# CDR contacts of a nanobody on a DUF1573 domain-containing protein

The target was a bacterial DUF1573 domain-containing protein, and the binder was a nanobody; residues in each are numbered sequentially along the chain shown.

Target sequence: MIHTNDKKQPPLRLHIFGKVEKFATISPKRVKLTGEAGKKIKGYVRIIPEKKYPFKLVEQKEGQGKNISYTIERVVAETGEEYLLTVKNLKQTKDRYFETITIKTDTMIQPEIKIRIYGNITEPK

Starting nanobody, the first reference: QVQLQESGGGLVAAGGSLRLSCAASGNDIIYYRMGWYRQAPGKERELVASISTFDRTKYADSVKGRFTISRDNAKNTVYLAMASLKPEDTAVYYCAAIEVVVPLGERPPPNPKTYWGQGTQVTVSS

Folding the sequences together gives this model.
């Protein structure tokens, strides 16, 4: 059992299992958006808080970056709060890009979850 | 509004195998708990197998070890692999999609909407 009394470095320190995945199952942590410009290109991320350290996602139920938009929705499950992140490409021309979605939680142990997005948008045929 | 179309039913000898498919359109199946139900003549419709948004599966006791549910989100299709079929498996098999994804901040409804396919007949001869 890990006891957390240390406030100086909570998300990355010793009073936690030492792995971010132990607070939640996040699948995948890196989203690849591949397809032709002008087509609908999207990806999904499943976020399941671990029962031992439950948390809720807070603040931004939707957002927009430079090349992407996203939504966060609740999945009804008997075991508690589960979440589905949907990420959509907004780029309408050939490009390769990297973005990071930062999602806030209601716990100080892991206050943010970061999801990496890789876009590979090709020319229309 | 998701629409569901089953296929793959037919006549098969006892001990044989079938694979049912449920093609979805109108929405992505990742937003639903997907299931297969069946109804034999004179009986109530019963759950055969379900698969959650996060791929957790459940099976009726009568089919455990013989049937496997799976989903392919990229093809927007759910499958039921049926092996070691018995005459008592004879039924119309229905695909179902149950709404389980709701916006953040909204309370889930007490009776989630369920969308049904038209059904596909499976007949197992002795």
């Amino acid at each position: 059992m890990i006891h957390t009394n240390d406030k100086k470095q909570p998300p990355l320190r010793l009073h936690i299992f030492g792995k971010v995945e132990k607070f939640a199952t996040i699948s995948p942590k890196r989203v690849k958006l591949t397809g032709e410009a002008g087509k609908k290109i999207k990806g999904y991320v499943r976020i399941i808080p671990e029962k031992k350290y439950p948390f809720k996602l807070v603040e931004q139920k939707e957002g927009q970056g430079k090349n992407i938009s996203y939504t966060i929705e609740r999945v009804v499950a008997e075991t508690g709060e589960e979440y589905l992140l949907t990420v959509k490409n907004l780029k309408q021309t050939k490009d390769r890009y990297f973005e990071t979605i930062t999602i806030k939680t209601d716990t100080m142990i892991q206050p943010e979850i970061k999801i990496r997005i890789y876009g590979n948008i090709t020319e229309p045929k | 509004q998701v629409q569901l179309q089953e296929s793959g039913g037919g006549l098969v000898a006892a001990g044989g195998s079938l694979r049912l498919s449920c093609a979805a359109s109108g929405n992505d199946i990742i937003y639903y708990r997907m299931g297969w139900y069946r109804q034999a003549p004179g009986k109530e419709r019963e759950l055969v197998a379900s698969i959650s948004t996060f791929d957790r599966t459940k099976y009726a006791d009568s089919v455990k070890g013989r049937f496997t549910i799976s989903r392919d989100n990229a093809k927007n299709t759910v499958y039921l692999a049926m092996a070691s079929l018995k005459p008592e498996d004879t039924a119309v098999y229905y695909c179902a999609a149950i709404e389980v994804v709701v916006p953040l901040g909204e309370r889930p409804p007490p009776n989630p909407k369920t969308y049904w396919g038209q059904g596909t007949q499976v007949t197992v001869s002795s």

Every structure and every effect on binding described here was computed, and none was measured.

## Tyr44, Arg74 and the loops that face them

The first mutant carried arginine in place of Ile30 in CDR1 and lysine in place of Thr53 in CDR2. It ranked far worse than the reference, which was kept. Ile30 had packed against the target's Tyr44 and Leu84, while Thr53 only grazed the target's Arg46 and Val75. With both substitutions present, the model could not place the nanobody with confidence, so no new contacts can be read. A charged arginine probably suited the apolar side of this contact poorly, but the pair was not separated.

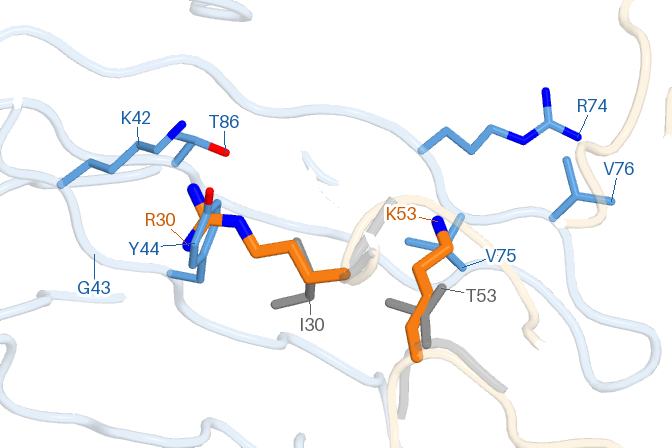
Close-up of arginine in place of Ile30 and lysine in place of Thr53, laid onto the earlier design's pose, with the old side chains gray, the new ones orange and target residues including Tyr44, Val75 and Thr86 blue. Dashes in these pictures mark polar contacts in a single prediction; some don't hold up in repeat predictions, and the text doesn't count them.

The next mutant combined leucine in place of Tyr31 in CDR1 with asparagine in place of Val102 in CDR3. The predicted effect was neutral, and the reference stood. Tyr31 had packed on the target's Tyr44 and Leu84 and hydrogen-bonded to its Thr86; Leu31 kept only the packing on Tyr44. At position 102, the backbone-to-backbone hydrogen bond with the target's Arg74 survived, but packing on Arg74 and Val76 was lost. The contacts alone do not show why these losses cost so little.

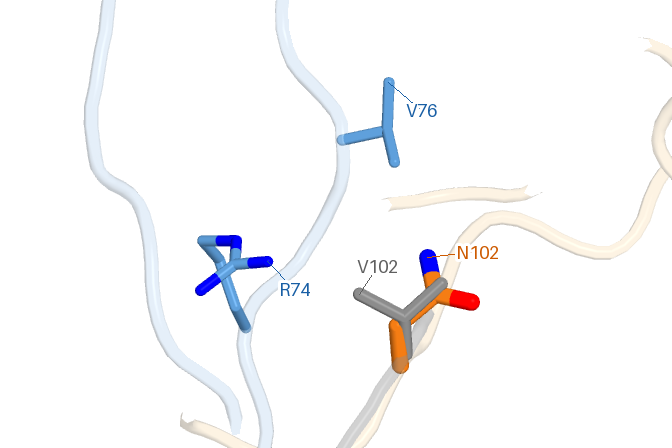
Close-up of asparagine in place of Val102, with the target's Arg74 and Val76.

Asparagine in place of Val102 was then tried alone, with Tyr31 retained. This mutant ranked far worse, and the reference was unchanged. The valine's backbone pairing with the target's Arg74 and its packing on Arg74 and Val76 could not be compared with new contacts, because the binding pose was no longer predicted confidently. Asparagine's polar side chain may be a poor substitute for valine beside Val76. Since the same substitution had been neutral alongside Leu31, its predicted cost appeared to depend on the residue at position 31.

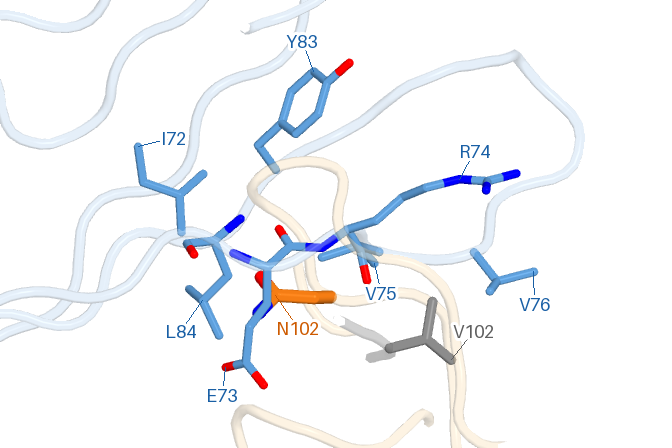
Close-up of asparagine in place of Val102, laid onto the earlier design's pose, with target residues including Arg74, Val76 and Tyr83.

## CDR2 and the middle of CDR3

Asparagine in place of Phe54 in CDR2 was paired with arginine in place of Pro103 in CDR3. The mutant ranked worse and was not carried forward. Phe54 had packed on the target's Arg46, Ile48, Val75 and Glu82, whereas Asn54 made only slight contact with Arg46. Arg103 did gain packing and a salt bridge with the target's Glu73, where Pro103 had made little contact. However, the pose shifted, and the salt bridges from Asp55 to the target's Arg46 and from Arg56 to its Glu82 disappeared. The smaller, polar asparagine probably could not replace the phenylalanine's broad apolar contact.

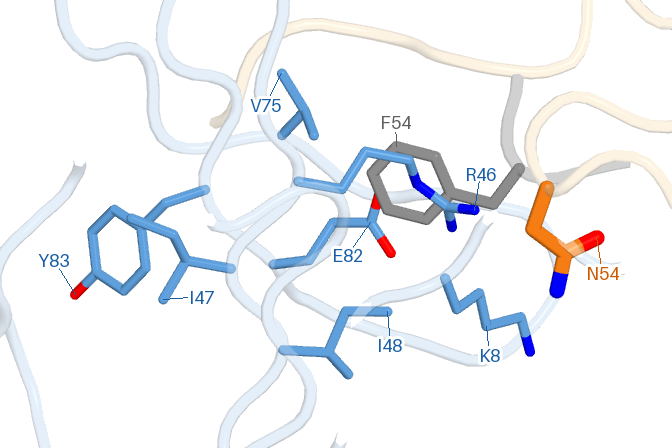
Close-up of asparagine in place of Phe54, with target residues including Arg46, Ile48, Val75 and Glu82.

Leucine in place of Tyr31 returned, now with lysine in place of Pro103. This mutant ranked better, and both substitutions entered the new reference. Leu31 touched the target's Tyr44 and Leu84 only lightly and lacked the tyrosine's hydrogen bond to Thr86. Lys103 made no lasting contact with the target. Elsewhere, Asp28 gained packing on the target's Tyr44 and Val100 on its Val75, while Pro108 lost packing on Arg74. The direct contacts of the two new side chains do not explain the gain, and neither can be given sole credit.

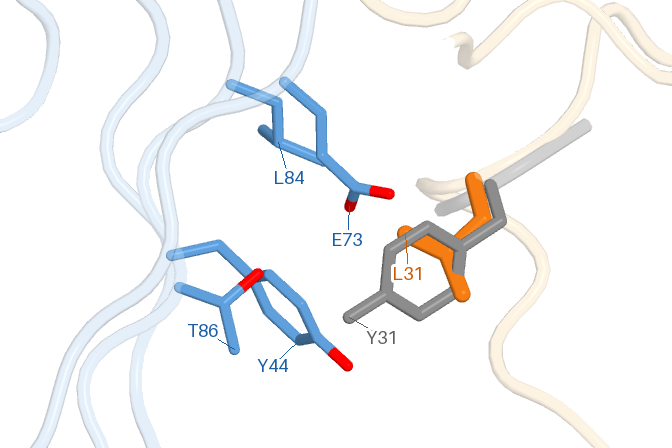
Close-up of leucine in place of Tyr31, with the target's Tyr44, Glu73, Leu84 and Thr86.

Asparagine in place of Val102 was tested again, this time in the reference carrying Leu31 and Lys103. It was predicted to weaken binding, and the reference was retained. The backbone-to-backbone hydrogen bond with the target's Arg74 remained, but the side-chain packing on Arg74 and Val76 was lost. That missing packing is a plausible reason for the lower rank, since asparagine is more polar than valine. Here, unlike in the original tyrosine background, the nanobody could still be placed confidently.

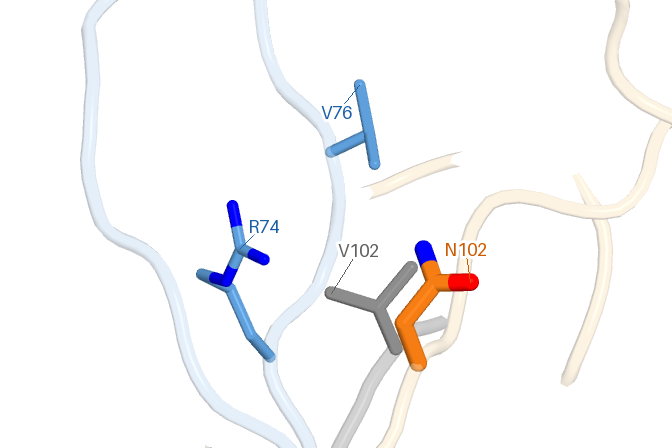
Close-up of asparagine in place of Val102, with the target's Arg74 and Val76.

The following mutant had tyrosine in place of Arg56 in CDR2 and asparagine in place of Val101 in CDR3. It ranked worse, leaving the reference as it was. Arg56 had formed a salt bridge with the target's Glu82; Tyr56 made only light contact with Glu82 and Ile48. Asn101 still packed on the target's Glu73, as Val101 had. Thr53 gained packing on Leu84, but Val102 lost its packing on Arg74. Loss of the charge pair at Glu82 may have contributed, although the two substitutions were not tested apart.

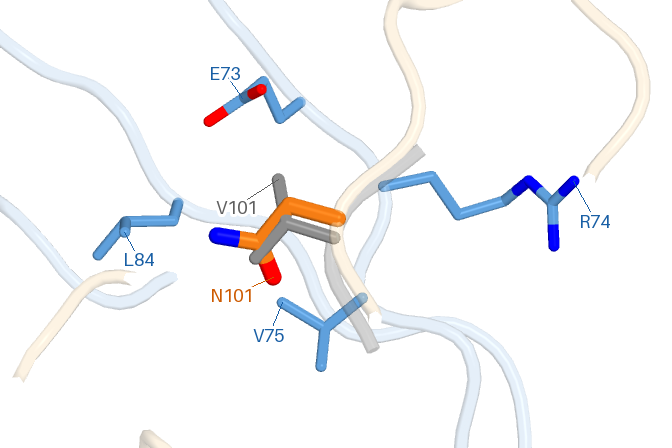
Close-up of asparagine in place of Val101, with the target's Glu73, Arg74, Val75 and Leu84.

## Phe54, Glu106 and neighboring positions

Tyrosine in place of Phe54 in CDR2 was combined with tyrosine in place of Glu106 in CDR3. The predicted effect was strongly negative, and neither substitution was kept. Phe54 had packed on the target's Arg46, Ile47, Ile48, Val75 and Glu82, and the backbone of Glu106 had hydrogen-bonded to its Arg74. No confident placement was obtained for the mutant. The added polar hydroxyl of Tyr54 may have been poorly accommodated, but this pair alone could not show which change mattered.

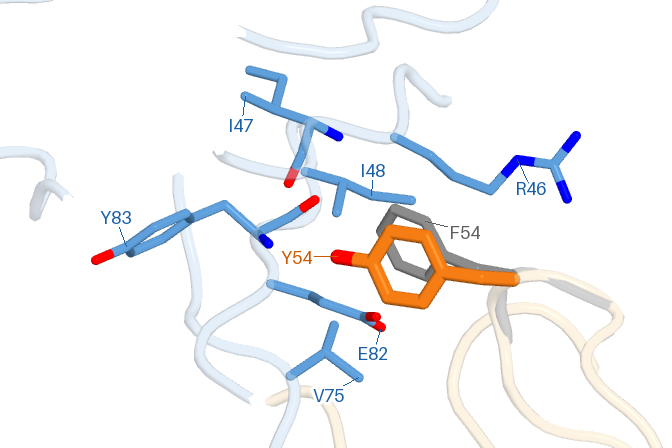
Close-up of tyrosine in place of Phe54, laid onto the earlier design's pose, with target residues including Arg46, Ile48, Val75 and Glu82.

Tyrosine in place of Glu106 was next made alone. It was predicted to be neutral, and the reference did not change. The glutamate's backbone hydrogen bond to the target's Arg74 gave way to a slight contact from Tyr106. The position therefore tolerated an uncharged aromatic residue, despite the lost bond, for reasons the contacts leave open. By comparison, the large loss in the preceding pair pointed to Tyr54, either by itself or in combination with Tyr106.

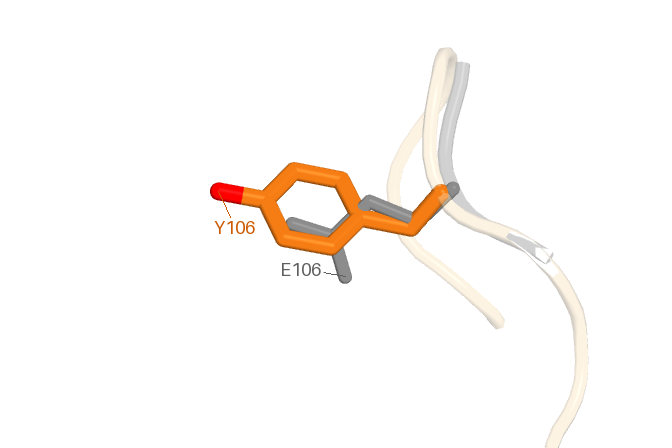
Close-up of tyrosine in place of Glu106, with the old binder laid onto the new pose and no target residue close enough to be drawn.

Lysine in place of Arg33 in CDR1 accompanied alanine in place of Val102 in CDR3. The mutant ranked lower than the reference and was set aside. Neither Arg33 nor Lys33 had a lasting target contact. Ala102 preserved the backbone-to-backbone hydrogen bond with the target's Arg74 but lost the valine's packing on Arg74 and Val76; Val100 also stopped packing on Val75. Alanine's smaller side chain probably left less contact, though a contribution from Lys33 cannot be excluded.

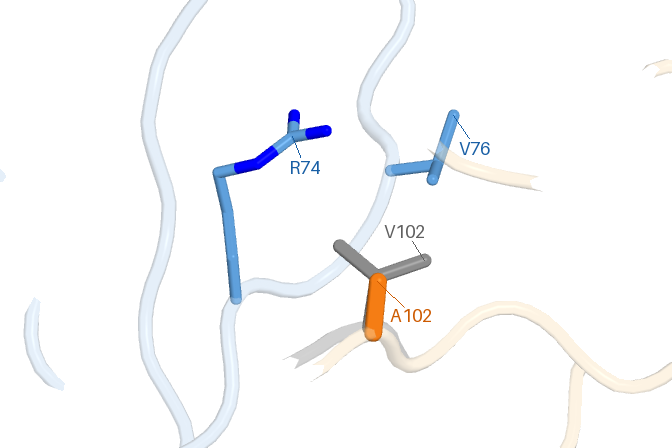
Close-up of alanine in place of Val102, with the target's Arg74 and Val76.

Glutamate in place of Arg33 was then paired with lysine in place of Arg107 in CDR3. The predicted effect was neutral, and the reference carried on unchanged. Position 33 again made no lasting contact, despite its reversed charge. Arg107 had touched the target's Arg74 only lightly, and Lys107 lost even that. Val100 once more lost packing on the target's Val75, this time without a lower rank. The absence of firm contacts at the two altered positions probably explains their tolerance.

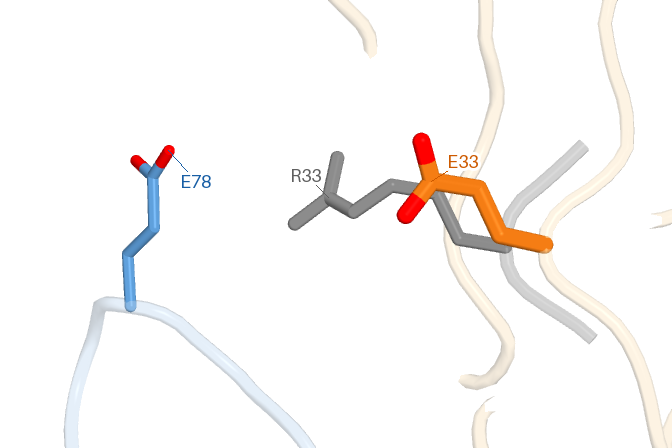
Close-up of glutamate in place of Arg33, with the target's Glu78.

## The surface around Glu73, Val75 and Leu84

Serine in place of Thr53 in CDR2 was introduced with leucine in place of Val101 in CDR3. Together they were predicted to strengthen binding, and both joined the reference. Ser53 kept the backbone hydrogen bond to the target's Arg46 but lost the threonine's packing on Val75. Leu101 retained packing on Glu73 and added Val75 and Leu84, while Val102 lost packing on Arg74. The larger apolar leucine plausibly accounted for some of the gain, but its effect was not isolated from that of Ser53.

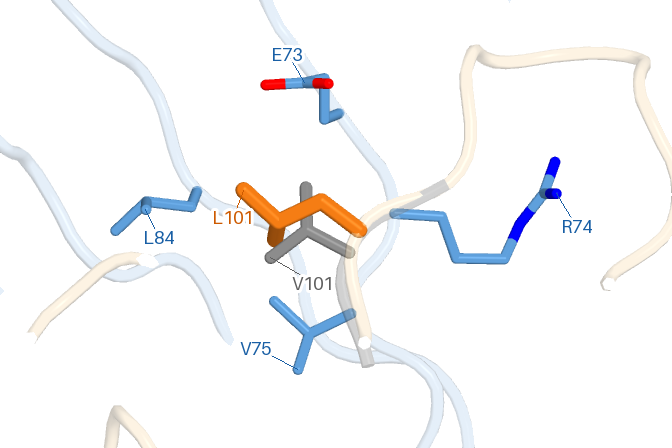
Close-up of leucine in place of Val101, with the target's Glu73, Arg74, Val75 and Leu84.

Two CDR1 substitutions followed: isoleucine in place of Leu31 and leucine in place of Arg33. The mutant ranked about level with the reference, which was kept. Ile31 packed on the target's Tyr44 just as Leu31 did, and position 33 still had no lasting contact. Lys103 gained a salt bridge with the target's Glu62, without a predicted improvement overall. The similar size and apolar character of leucine and isoleucine fit the small effect.

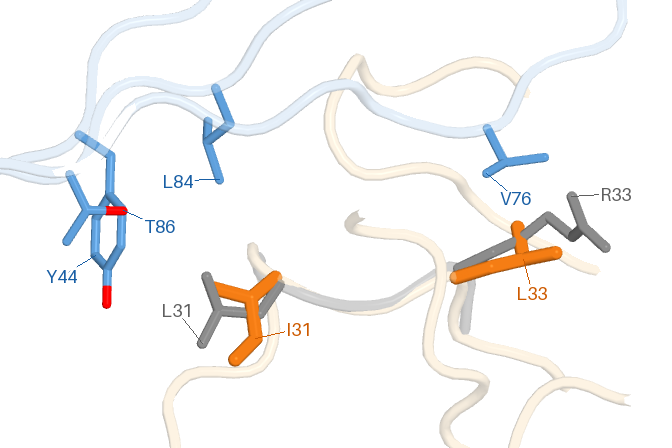
Close-up of isoleucine in place of Leu31 and leucine in place of Arg33, with the target's Tyr44, Val76, Leu84 and Thr86.

Valine in place of Ile98, at the start of CDR3, was tested alone. It was predicted to be neutral, so the reference remained in place. Neither side chain made a lasting contact with the target. This was a modest change from one apolar residue to a slightly smaller one, away from the direct contacts, which probably explains the lack of a predicted effect.

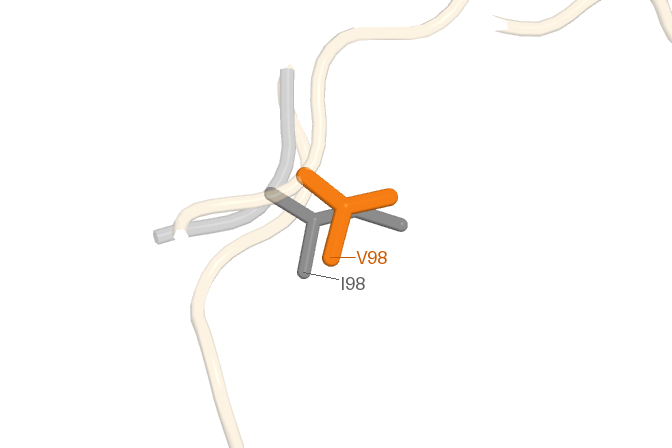
Close-up of valine in place of Ile98, with no target residue close enough to be drawn.

## Contacts from Arg46 to Lys42

Glutamine in place of Asp55 in CDR2 was combined with glycine in place of Leu104 in CDR3. This mutant ranked far worse, and the reference was retained. Asp55 had formed a salt bridge with the target's Arg46, which uncharged Gln55 did not replace. Leu104 had packed on Leu57, Ile72, Glu73, Arg74 and Tyr83 of the target; Gly104 made only slight contact with Arg74. The pose shifted, and contacts from Asp28, Leu31 and Ser53 were also lost. Losing a charge pair and a large apolar side chain together plausibly weakened the predicted interface, but their shares are unknown.

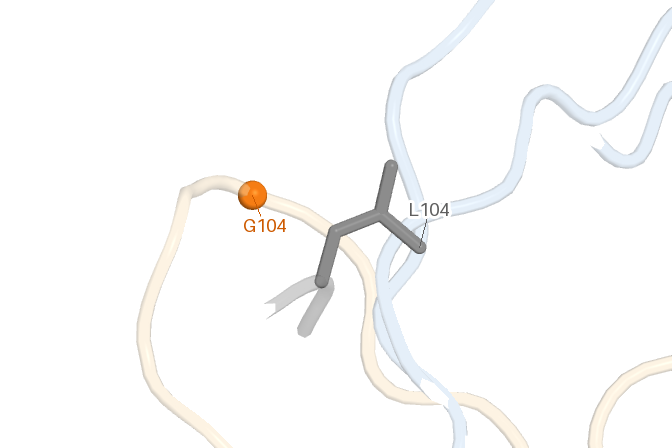
Close-up of glycine in place of Leu104, with the old binder laid onto the new pose and no target residue close enough to be drawn.

Serine in place of Ile30 in CDR1 came with leucine in place of Gly105 in CDR3. The pair was predicted to be strongly deleterious and was rejected. Ile30 had packed on the target's Tyr44, whereas Gly105 had no lasting contact. The mutant could not be placed confidently, so its replacement contacts remain unknown. Small, polar Ser30 would be expected to pack less well than isoleucine, although Leu105 may also have contributed.

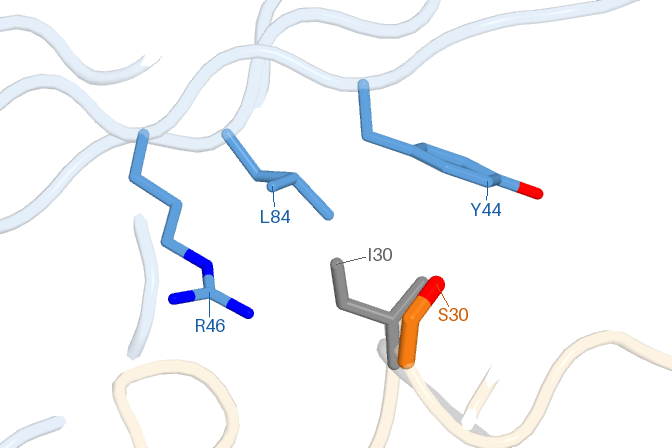
Close-up of serine in place of Ile30, laid onto the earlier design's pose, with the target's Tyr44, Arg46 and Leu84.

Threonine in place of Val102 in CDR3 was tested by itself. It ranked better and became part of the reference. Thr102 kept the backbone-to-backbone hydrogen bond with the target's Arg74, so the direct contact was unchanged. Elsewhere, Ile30 gained packing on Leu84, and Phe54 on Tyr83 and Leu84. Against this, Lys58 lost a salt bridge with Glu78, and Val100 lost its backbone pairing with Val76. Binder Arg71 also no longer lay close to the like-charged Arg46 of the target. The local contacts do not explain the gain; the added apolar packing elsewhere may have helped.

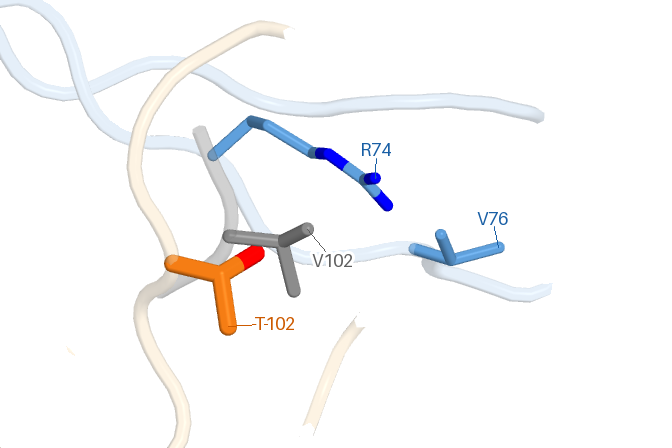
Close-up of threonine in place of Val102, with the target's Arg74 and Val76.

Serine in place of Asp28 in CDR1 was paired with isoleucine in place of Val100 in CDR3. The mutant ranked worse, and the reference was left unchanged. Asp28 had formed a salt bridge with the target's Lys42, hydrogen-bonded to Tyr44 and packed on Tyr44; Ser28 kept only the packing. Ile100 packed on Val75 as Val100 had. Loss of the negative charge facing Lys42 is a likely contributor, but the pair leaves some doubt.

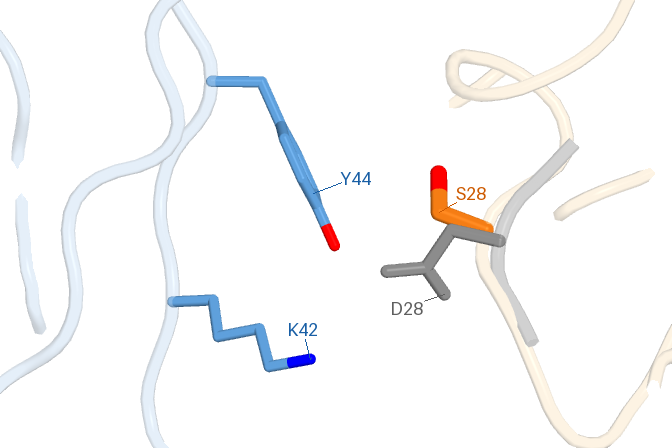
Close-up of serine in place of Asp28, with the target's Lys42 and Tyr44.

## The final interface and what this target wants

The overall best design carried Leu31, Ser53, Leu101, Thr102 and Lys103, and it ranked far better than the starting nanobody.

Final nanobody: QVQLQESGGGLVAAGGSLRLSCAASGNDIILYRMGWYRQAPGKERELVASISSFDRTKYADSVKGRFTISRDNAKNTVYLAMASLKPEDTAVYYCAAIEVLTKLGERPPPNPKTYWGQGTQVTVSS

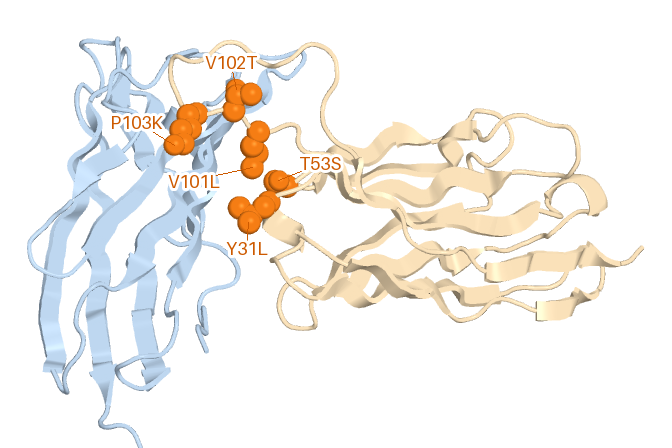
The whole final complex, with the target pale blue, the binder pale orange and the side chains that differ from the start shown as orange spheres.

The predictions favored apolar side chains at the center of the contact. Phe54 packed across the target's Arg46, Ile48, Val75, Glu82, Tyr83 and Leu84, and both asparagine and tyrosine there accompanied losses. Leu104 covered Leu57, Lys61, Ile72 and Tyr83; glycine at that position is best avoided, though it was tested only alongside the loss of Asp55. Ile30 is also best kept apolar, since the mutants with arginine or serine there fared far worse, each with a second substitution. Leucine at 101 was favored, but only together with Ser53.

Around this core, the predictions favored matched charges: Asp28 toward the target's Lys42, Asp55 toward Arg46 and Arg56 toward Glu82. Replacing any of them with an uncharged residue accompanied a loss, although never as a lone change.

Position 102 needed more than its backbone bond to Arg74. Asparagine retained that bond in one single-substitution test and still ranked worse, alanine did so within a losing pair, and threonine alone ranked better. At position 31, leucine was favored over tyrosine when Asn102 was present, and isoleucine appeared acceptable. The separate value of Lys103 remains unresolved.

Positions 33, 98 and 107 offered little direct contact and tolerated the changes in the neutral mutants. Glu106 also tolerated tyrosine in an earlier reference, but in the final design it formed a salt bridge with the target's Lys61, so that tolerance may no longer hold. For this target, the predictions therefore favor preserving the apolar core and its surrounding charge pairs first, and seeking variation where contacts are weak.